The starting design is a nanobody set against a largely helical face of its target, an ATP-binding protein from Streptomyces. All structures and binding outcomes here come from computation, not measurement.

Target sequence: MTAQTIATRDEGELLLQSRFHAAVLARVRIEVDLHASMTTLTEQRRAHFVLAAHEVMCNAVRHGGGEGTLRLYRSADGVCCQVTDEGPGLSEDMIPRTLPSPDVSNGRGLWLVRELTDRLEIARHAAGTSITFAMGLDAA

Starting nanobody: QVQLQESGGGLVQAGGSLRLSCAVSGIIVSIANMYWYRQAPGKQRELVAIITWGDVTFYADSAKGRFTISRDNTKNTVYLQMDNLKPEDTAVYYCNAELDAVDYWGQGTQVTVSS

Co-folded model of the target and the binder:
Amino acid sequence: MTAQTIATRDEGELLLQSRFHAAVLARVRIEVDLHASMTTLTEQRRAHFVLAAHEVMCNAVRHGGGEGTLRLYRSADGVCCQVTDEGPGLSEDMIPRTLPSPDVSNGRGLWLVRELTDRLEIARHAAGTSITFAMGLDAA
Amino acid sequence: QVQLQESGGGLVQAGGSLRLSCAVSGIIVSIANMYWYRQAPGKQRELVAIITWGDVTFYADSAKGRFTISRDNTKNTVYLQMDNLKPEDTAVYYCNAELDAVDYWGQGTQVTVSS
């Protein structure tokens, strides 16, 4: 079995699209939490997903030009969050394998996202960086 | 002005316990991500524990099972309970807060574990 043999939806239905910068991070993560609360995620997995969203937004603020756009999607079998920014970008090789020191601050949040979620993808393009993470839904 | 003040460090024998405190002013700890870091002489500062605004906790491998991070929102204070201390836990311990992608640091408190 490979990713090719799973009939996975692309991103699904858009639930939330929000521009953000540092001053609104808490408001945006509350909106993410509201939508995630309407899924079958367990309370713990919901908290992990919301924390992952916060950390990816912080990454965009710190390293992606100070702002970005968050999009939240729901499909039949998962919830997916995508954050885009127009900064210099990051690669997956910059995600540390252990918890970082303060001197490696740009890796702390993405390490957490990899630990907390089922899938983490980083894509660079001419206009900036997209970071996508996803959780499979829990059985009701 | 945001200020973080660590306390509770000191000298302890291996196997002993200490409780570190981080008293915070200028921000509300319940809406921030709170961290403990440590730095031993000649070493890089390393993450020890995290407690988030959502009460999710994480621990470095060296701390799992021995250390507990917690928060008292009425005192605006974060704690690190350290049990079964080992000489390799000797370090300056720093409290760190992240709010709206800005990091704030305390001055540190020394923990020394003798054999």

Numbering runs sequentially along each chain, not by an antibody scheme. The binder's CDR2 lies against target A47, L51, H54, L112 and L116, while CDR3 reaches target C58, V61 and R62. Binder Y35 in CDR1 and Y37 in the framework meet target R108.

What does T52V/W53E/F58R do to CDR2? Binder T52 rests on target L51, W53 on target R29, V50 and H54, and F58 on target L112 and L116.

Prediction: The modelled interface deteriorates sharply, and no reliable pose emerges. Charges replacing aromatic rings on partly nonpolar surfaces are a plausible cause, though the mutations are not tested separately.

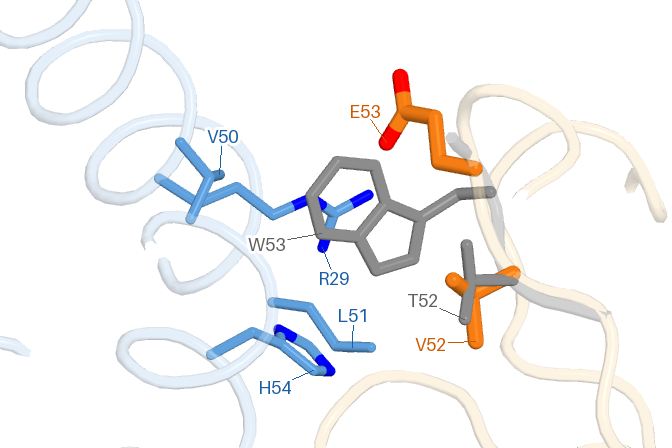
W53E and T52V, laid onto the earlier pose near target R29, V50, L51 and H54, with old side chains gray, new ones orange and target residues blue. Dashes in these pictures mark polar contacts in a single prediction; the description keeps to bonds found in a majority of the models.

How does I31L fare in CDR1, where the isoleucine only grazes target R29?

Prediction: The modelled interface is about as good as before. Leucine also just brushes R29, so the side chain's shape probably matters little. The start remains the running best.

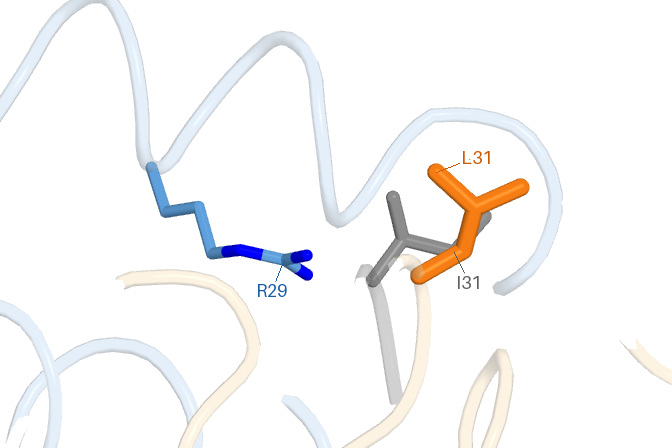
I31L beside target R29.

What follows from A101Y in CDR3? The alanine sits against target C58 and V61, and its backbone hydrogen-bonds to target R62.

Prediction: Binding is predicted to weaken greatly. Tyrosine touches the same residues, but the backbone bond disappears and the pose shifts. Despite new salt bridges elsewhere, binder I50 leaves target L112 and binder E98 leaves target H54. The ring seems too large for this spot.

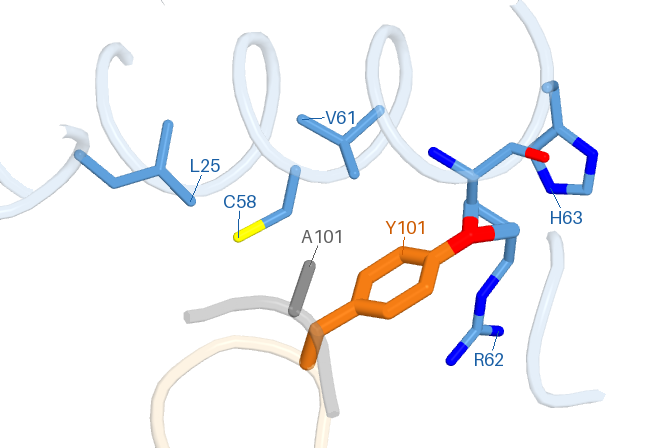
A101Y with target C58, V61 and R62.

And F58A/D100F? Binder F58 covers target L112 and L116, while D100 in CDR3 touches target A22.

Prediction: The modelled interface deteriorates severely, leaving no dependable pose. Alanine probably leaves the leucines uncovered, but the added phenylalanine could also be responsible.

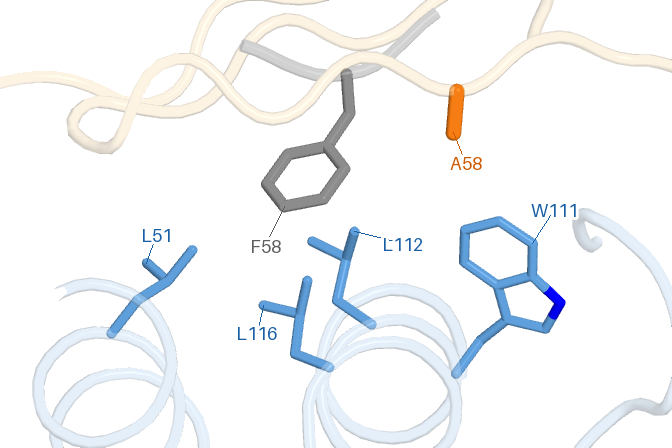
F58A near target W111, L112 and L116.

What comes of V56M, at a CDR2 valine that leans on target A47?

Prediction: Expected binding hardly changes. Methionine keeps the A47 contact, and its extra length apparently adds nothing. The start is still the running best.

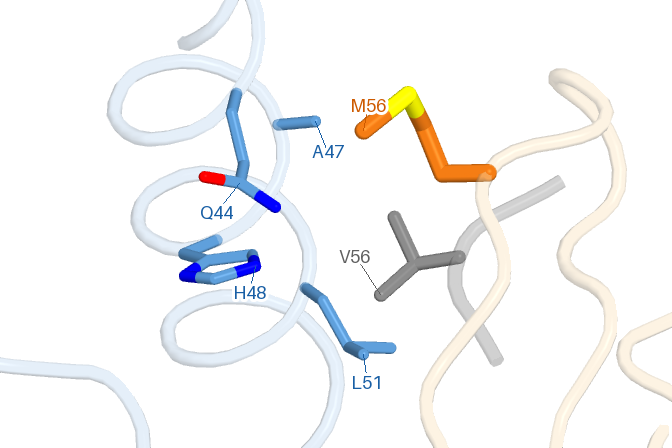
V56M with target A47, H48 and L51.

Where does N33V/F58Y lead? Binder N33 in CDR1 skims target L51, H54 and E55, and F58 lies on the target's L112 and L116.

Prediction: The modelled interface improves, making this the running best. V33 settles on target L51, Y58 keeps L116, and the backbone of binder T57 hydrogen-bonds to target H48. A nonpolar neighbor may suit L51, though either mutation could account for the gain.

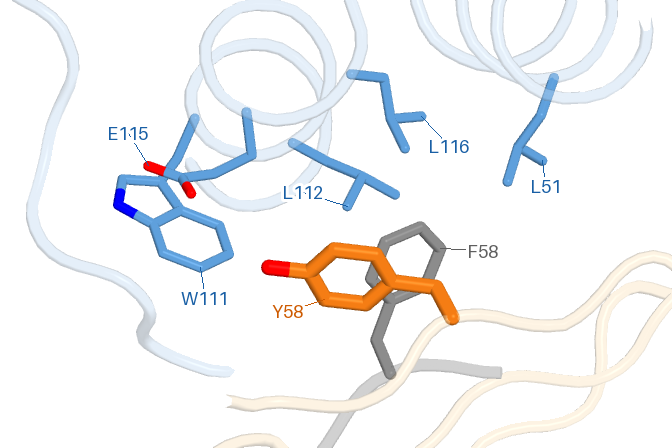
F58Y near target W111, L112, E115 and L116.

What about G54N/Y58I/L99H? Binder Y58 touches target L116, whereas G54 in CDR2 and L99 in CDR3 have no lasting target contact.

Prediction: This combination is predicted to strengthen binding and becomes the running best. N54 rests on target A47 and hydrogen-bonds to its backbone, I58 retains L116, and H99 stays out of contact. Binder I31 gains a backbone bond to target R29, while the V33 and T57 contacts just acquired disappear. The asparagine's bond is a plausible contributor, but its share is unknown.

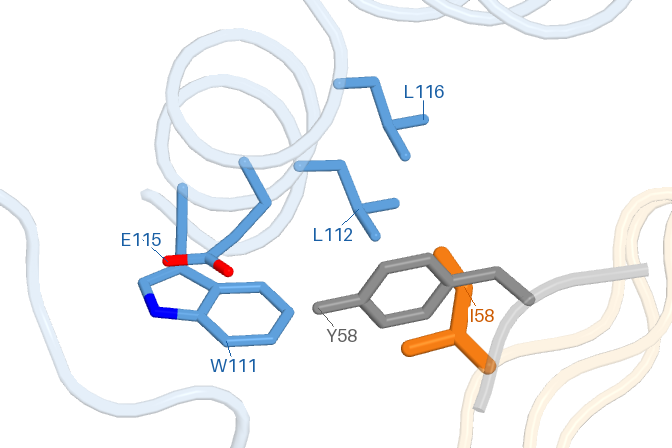
Y58I near target W111, L112 and L116.

What is the effect of E98S in CDR3? The glutamate hydrogen-bonds to target H54 but lies near the like charge of target E55.

Prediction: The modelled interface deteriorates. Serine bonds to target R62 instead, and binder N54 and V56 lose their respective bond to target A47 and contact with target L51. Reaching H54 seems worth more than relieving the repulsion.

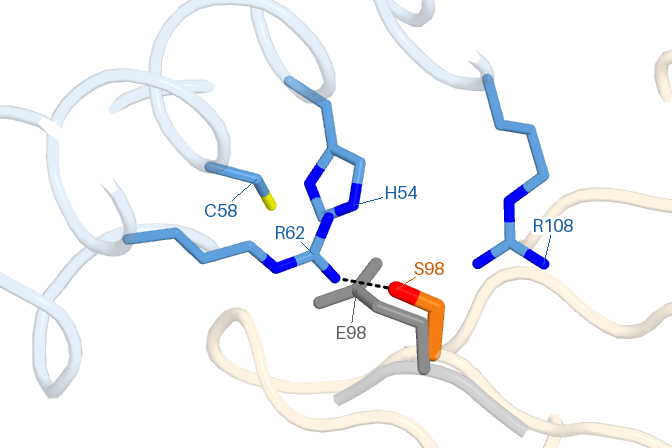
E98S with target H54, C58, R62 and R108.

How does CDR2 respond to I50H/I58L? Binder I50 lies against target L112, and I58 against target L116.

Prediction: Predicted binding stays roughly level, so the mutations are not kept. H50 holds L112, and L58 contacts target W111 and L112. Binder D100 gains contacts while N96 loses its bond to target R108, changes that may offset each other.

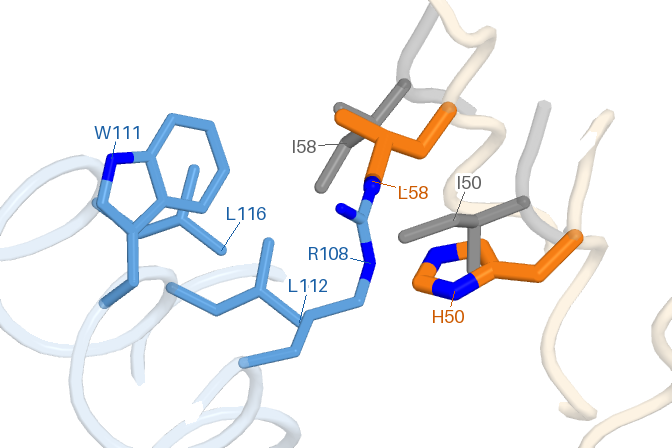
I58L and I50H near target W111, L112 and L116.

What happens with A101S, which adds a hydroxyl to the alanine beside target C58, V61 and R62?

Prediction: The mutation is predicted to weaken binding. Serine keeps the backbone bond to R62 but loses C58 and V61, and binder D100 lets go of target A22. Even a small polar group seems ill suited to this nonpolar patch.

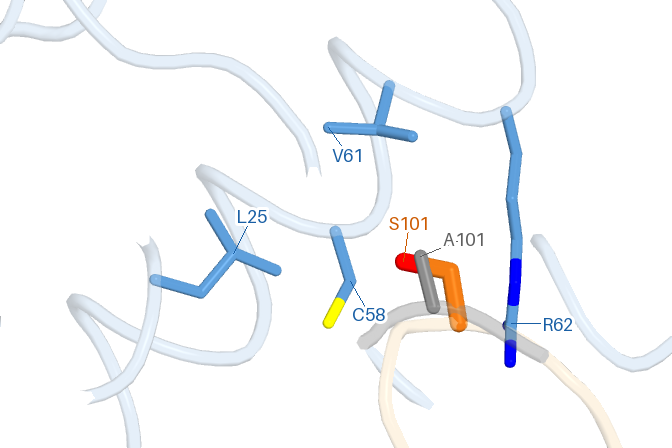
A101S with target L25, C58, V61 and R62.

What does E98N/A101L/D103Q make of CDR3? Binder E98 bonds to target H54, A101 meets target C58, V61 and R62, and binder D103 forms salt bridges with target R62 and R108.

Prediction: The modelled interface deteriorates greatly. N98 scarcely reaches the arginines, and Q103 has only a hydrogen bond to R108. L101 touches target L25, C58 and V61 but lacks the backbone bond. Lost charge pairing and added bulk may both contribute.

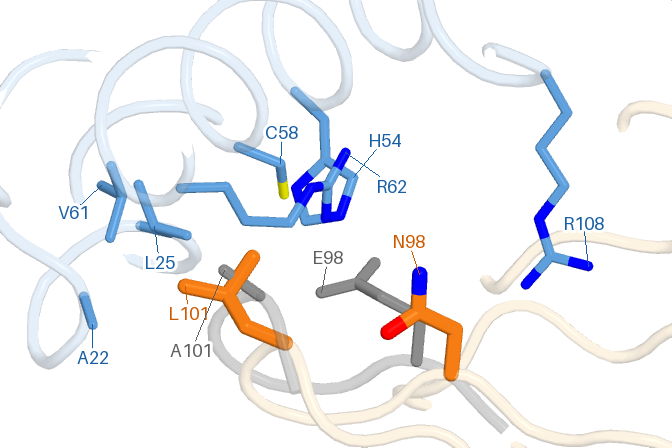
A101L and E98N near target L25, H54, C58, V61 and R62.

How does Y35W/V56L/A101G turn out? Binder Y35 lies against and hydrogen-bonds to target R108, V56 now touches target A47, H48 and L51, and A101 covers target C58 and V61.

Prediction: Weaker binding is expected. W35 spreads over target E55, R108 and L112 without the hydrogen bond, while L56 keeps valine's contacts. G101 retains only its backbone bond to target R62. The missing hydroxyl and methyl group are both suspects.

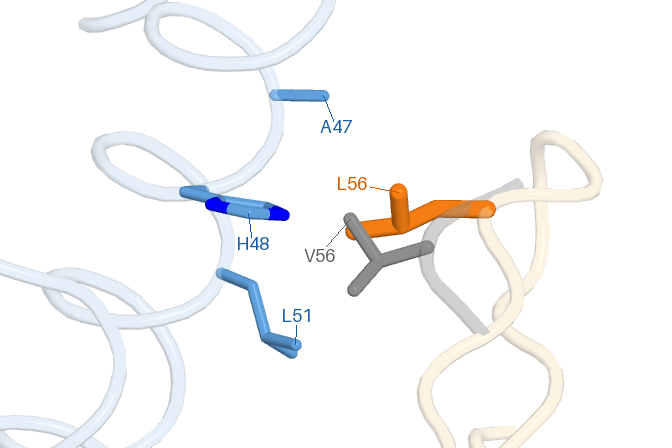
V56L with target A47, H48 and L51.

What results from W53F alone? The binder's tryptophan currently spans target R29, V50, L51 and H54.

Prediction: The modelled interface improves, and F53 joins the running best. It keeps these contacts except V50. The smaller ring may fit more easily, though the contacts do not explain the gain.

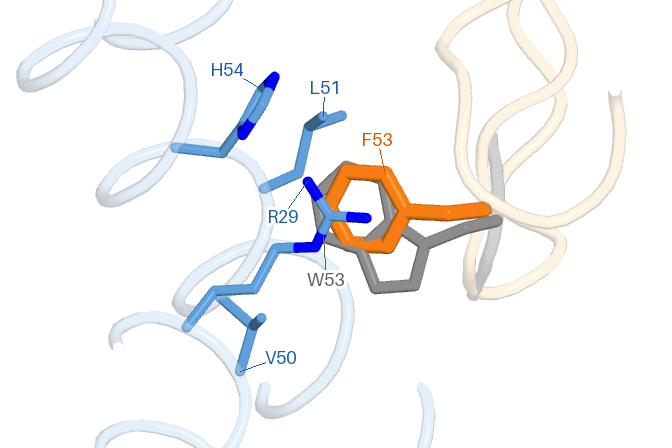
W53F among target R29, V50, L51 and H54.

And I31W/A101D? Binder I31 and A101 bond through their backbones to target R29 and R62 respectively, and A101 also touches target C58 and V61.

Prediction: A large loss of binding is predicted. W31 only grazes R29, and D101 keeps V61 and the backbone bond but loses C58. Binder E98 trades target H54 for the target's R62 and R108. A charge on the nonpolar patch is probably costly, although the tryptophan may share the blame.

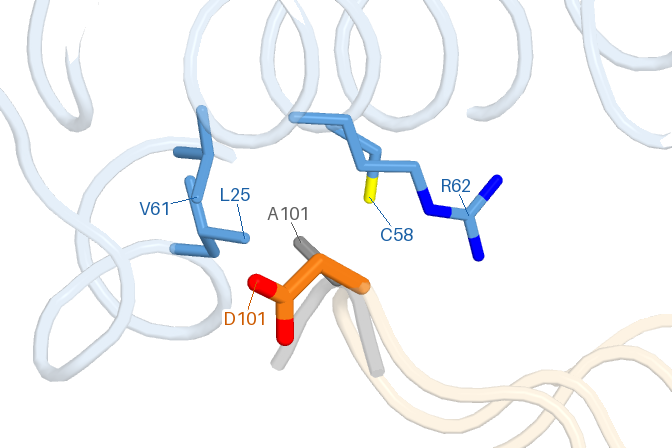
A101D with target C58, V61 and R62.

What does E98L/D103S bring? Binder E98 bonds to target H54, and binder D103 pairs with target R62 and R108.

Prediction: The modelled interface deteriorates markedly. L98 rests on target C58, S103 hardly reaches the arginines, and several CDR2 contacts are lost. New nonpolar contact apparently cannot replace the acids' interactions.

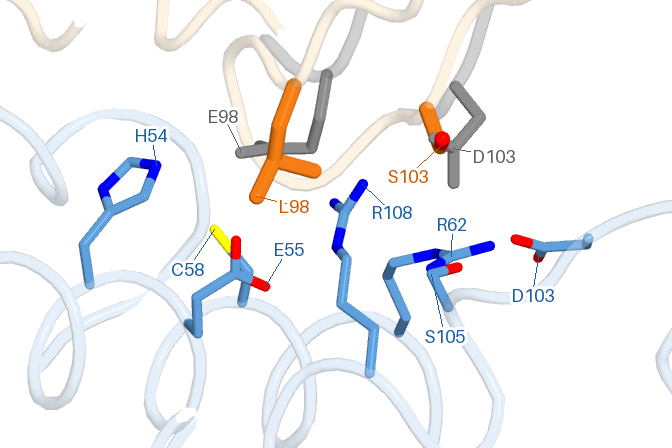
E98L and D103S near target H54, C58, R62 and R108.

What of T52S, which removes a methyl group from the CDR2 threonine touching target L51?

Prediction: The change is predicted to strengthen binding and is kept. Serine still touches L51, and binder F53 now also contacts target V50. The smaller neighbor may give the ring room to settle.

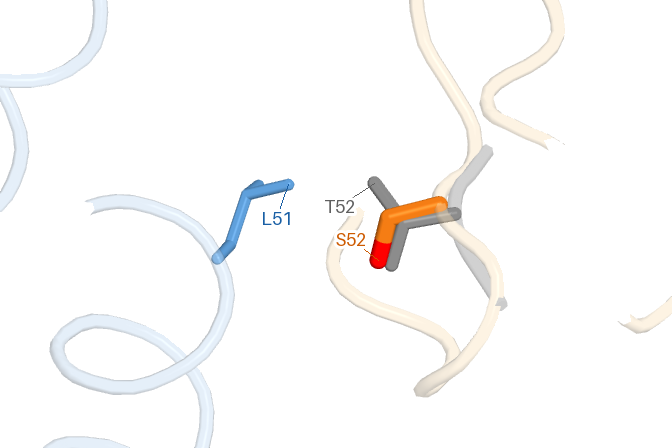
T52S beside target L51.

The best design overall is this one, carrying N33V/T52S/W53F/G54N/F58I/L99H. Its modelled interface is confident and far better than the start's.

Final nanobody: QVQLQESGGGLVQAGGSLRLSCAVSGIIVSIAVMYWYRQAPGKQRELVAIISFNDVTIYADSAKGRFTISRDNTKNTVYLQMDNLKPEDTAVYYCNAEHDAVDYWGQGTQVTVSS

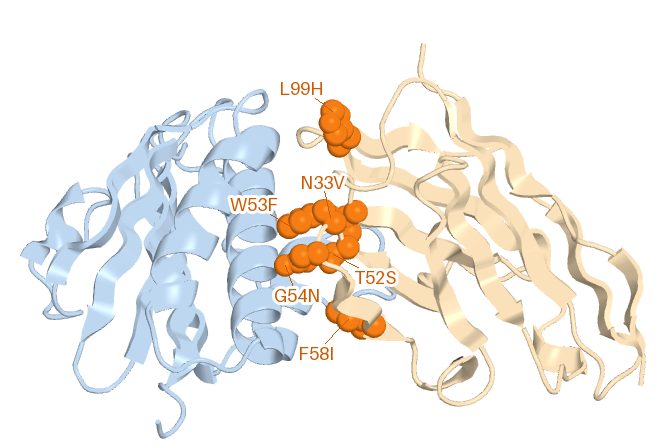
The final complex, with the target pale blue, the binder pale orange and side chains that differ from the start as orange spheres.

In CDR2, the predictions favor serine at binder 52 and phenylalanine at 53, over target R29, V50, L51 and H54. The best design also has asparagine at 54 bonding to the backbone of target A47, valine at 56, and sizeable, largely nonpolar side chains at 50 and 58 against target W111, L112 and L116. Designs with charges at 53 and 58, or alanine at 58, lose their pose, though always alongside other mutations.

In CDR3, the predictions favor glutamate at binder 98 for target H54, aspartate at 103 for target R62 and R108, and alanine at 101 for target C58 and V61, with binder Y35 and Y37 also bonding to R108. They disfavor removing those acids or making 101 bulky or polar: every design that alters 98, 101 or 103 is predicted to bind more weakly.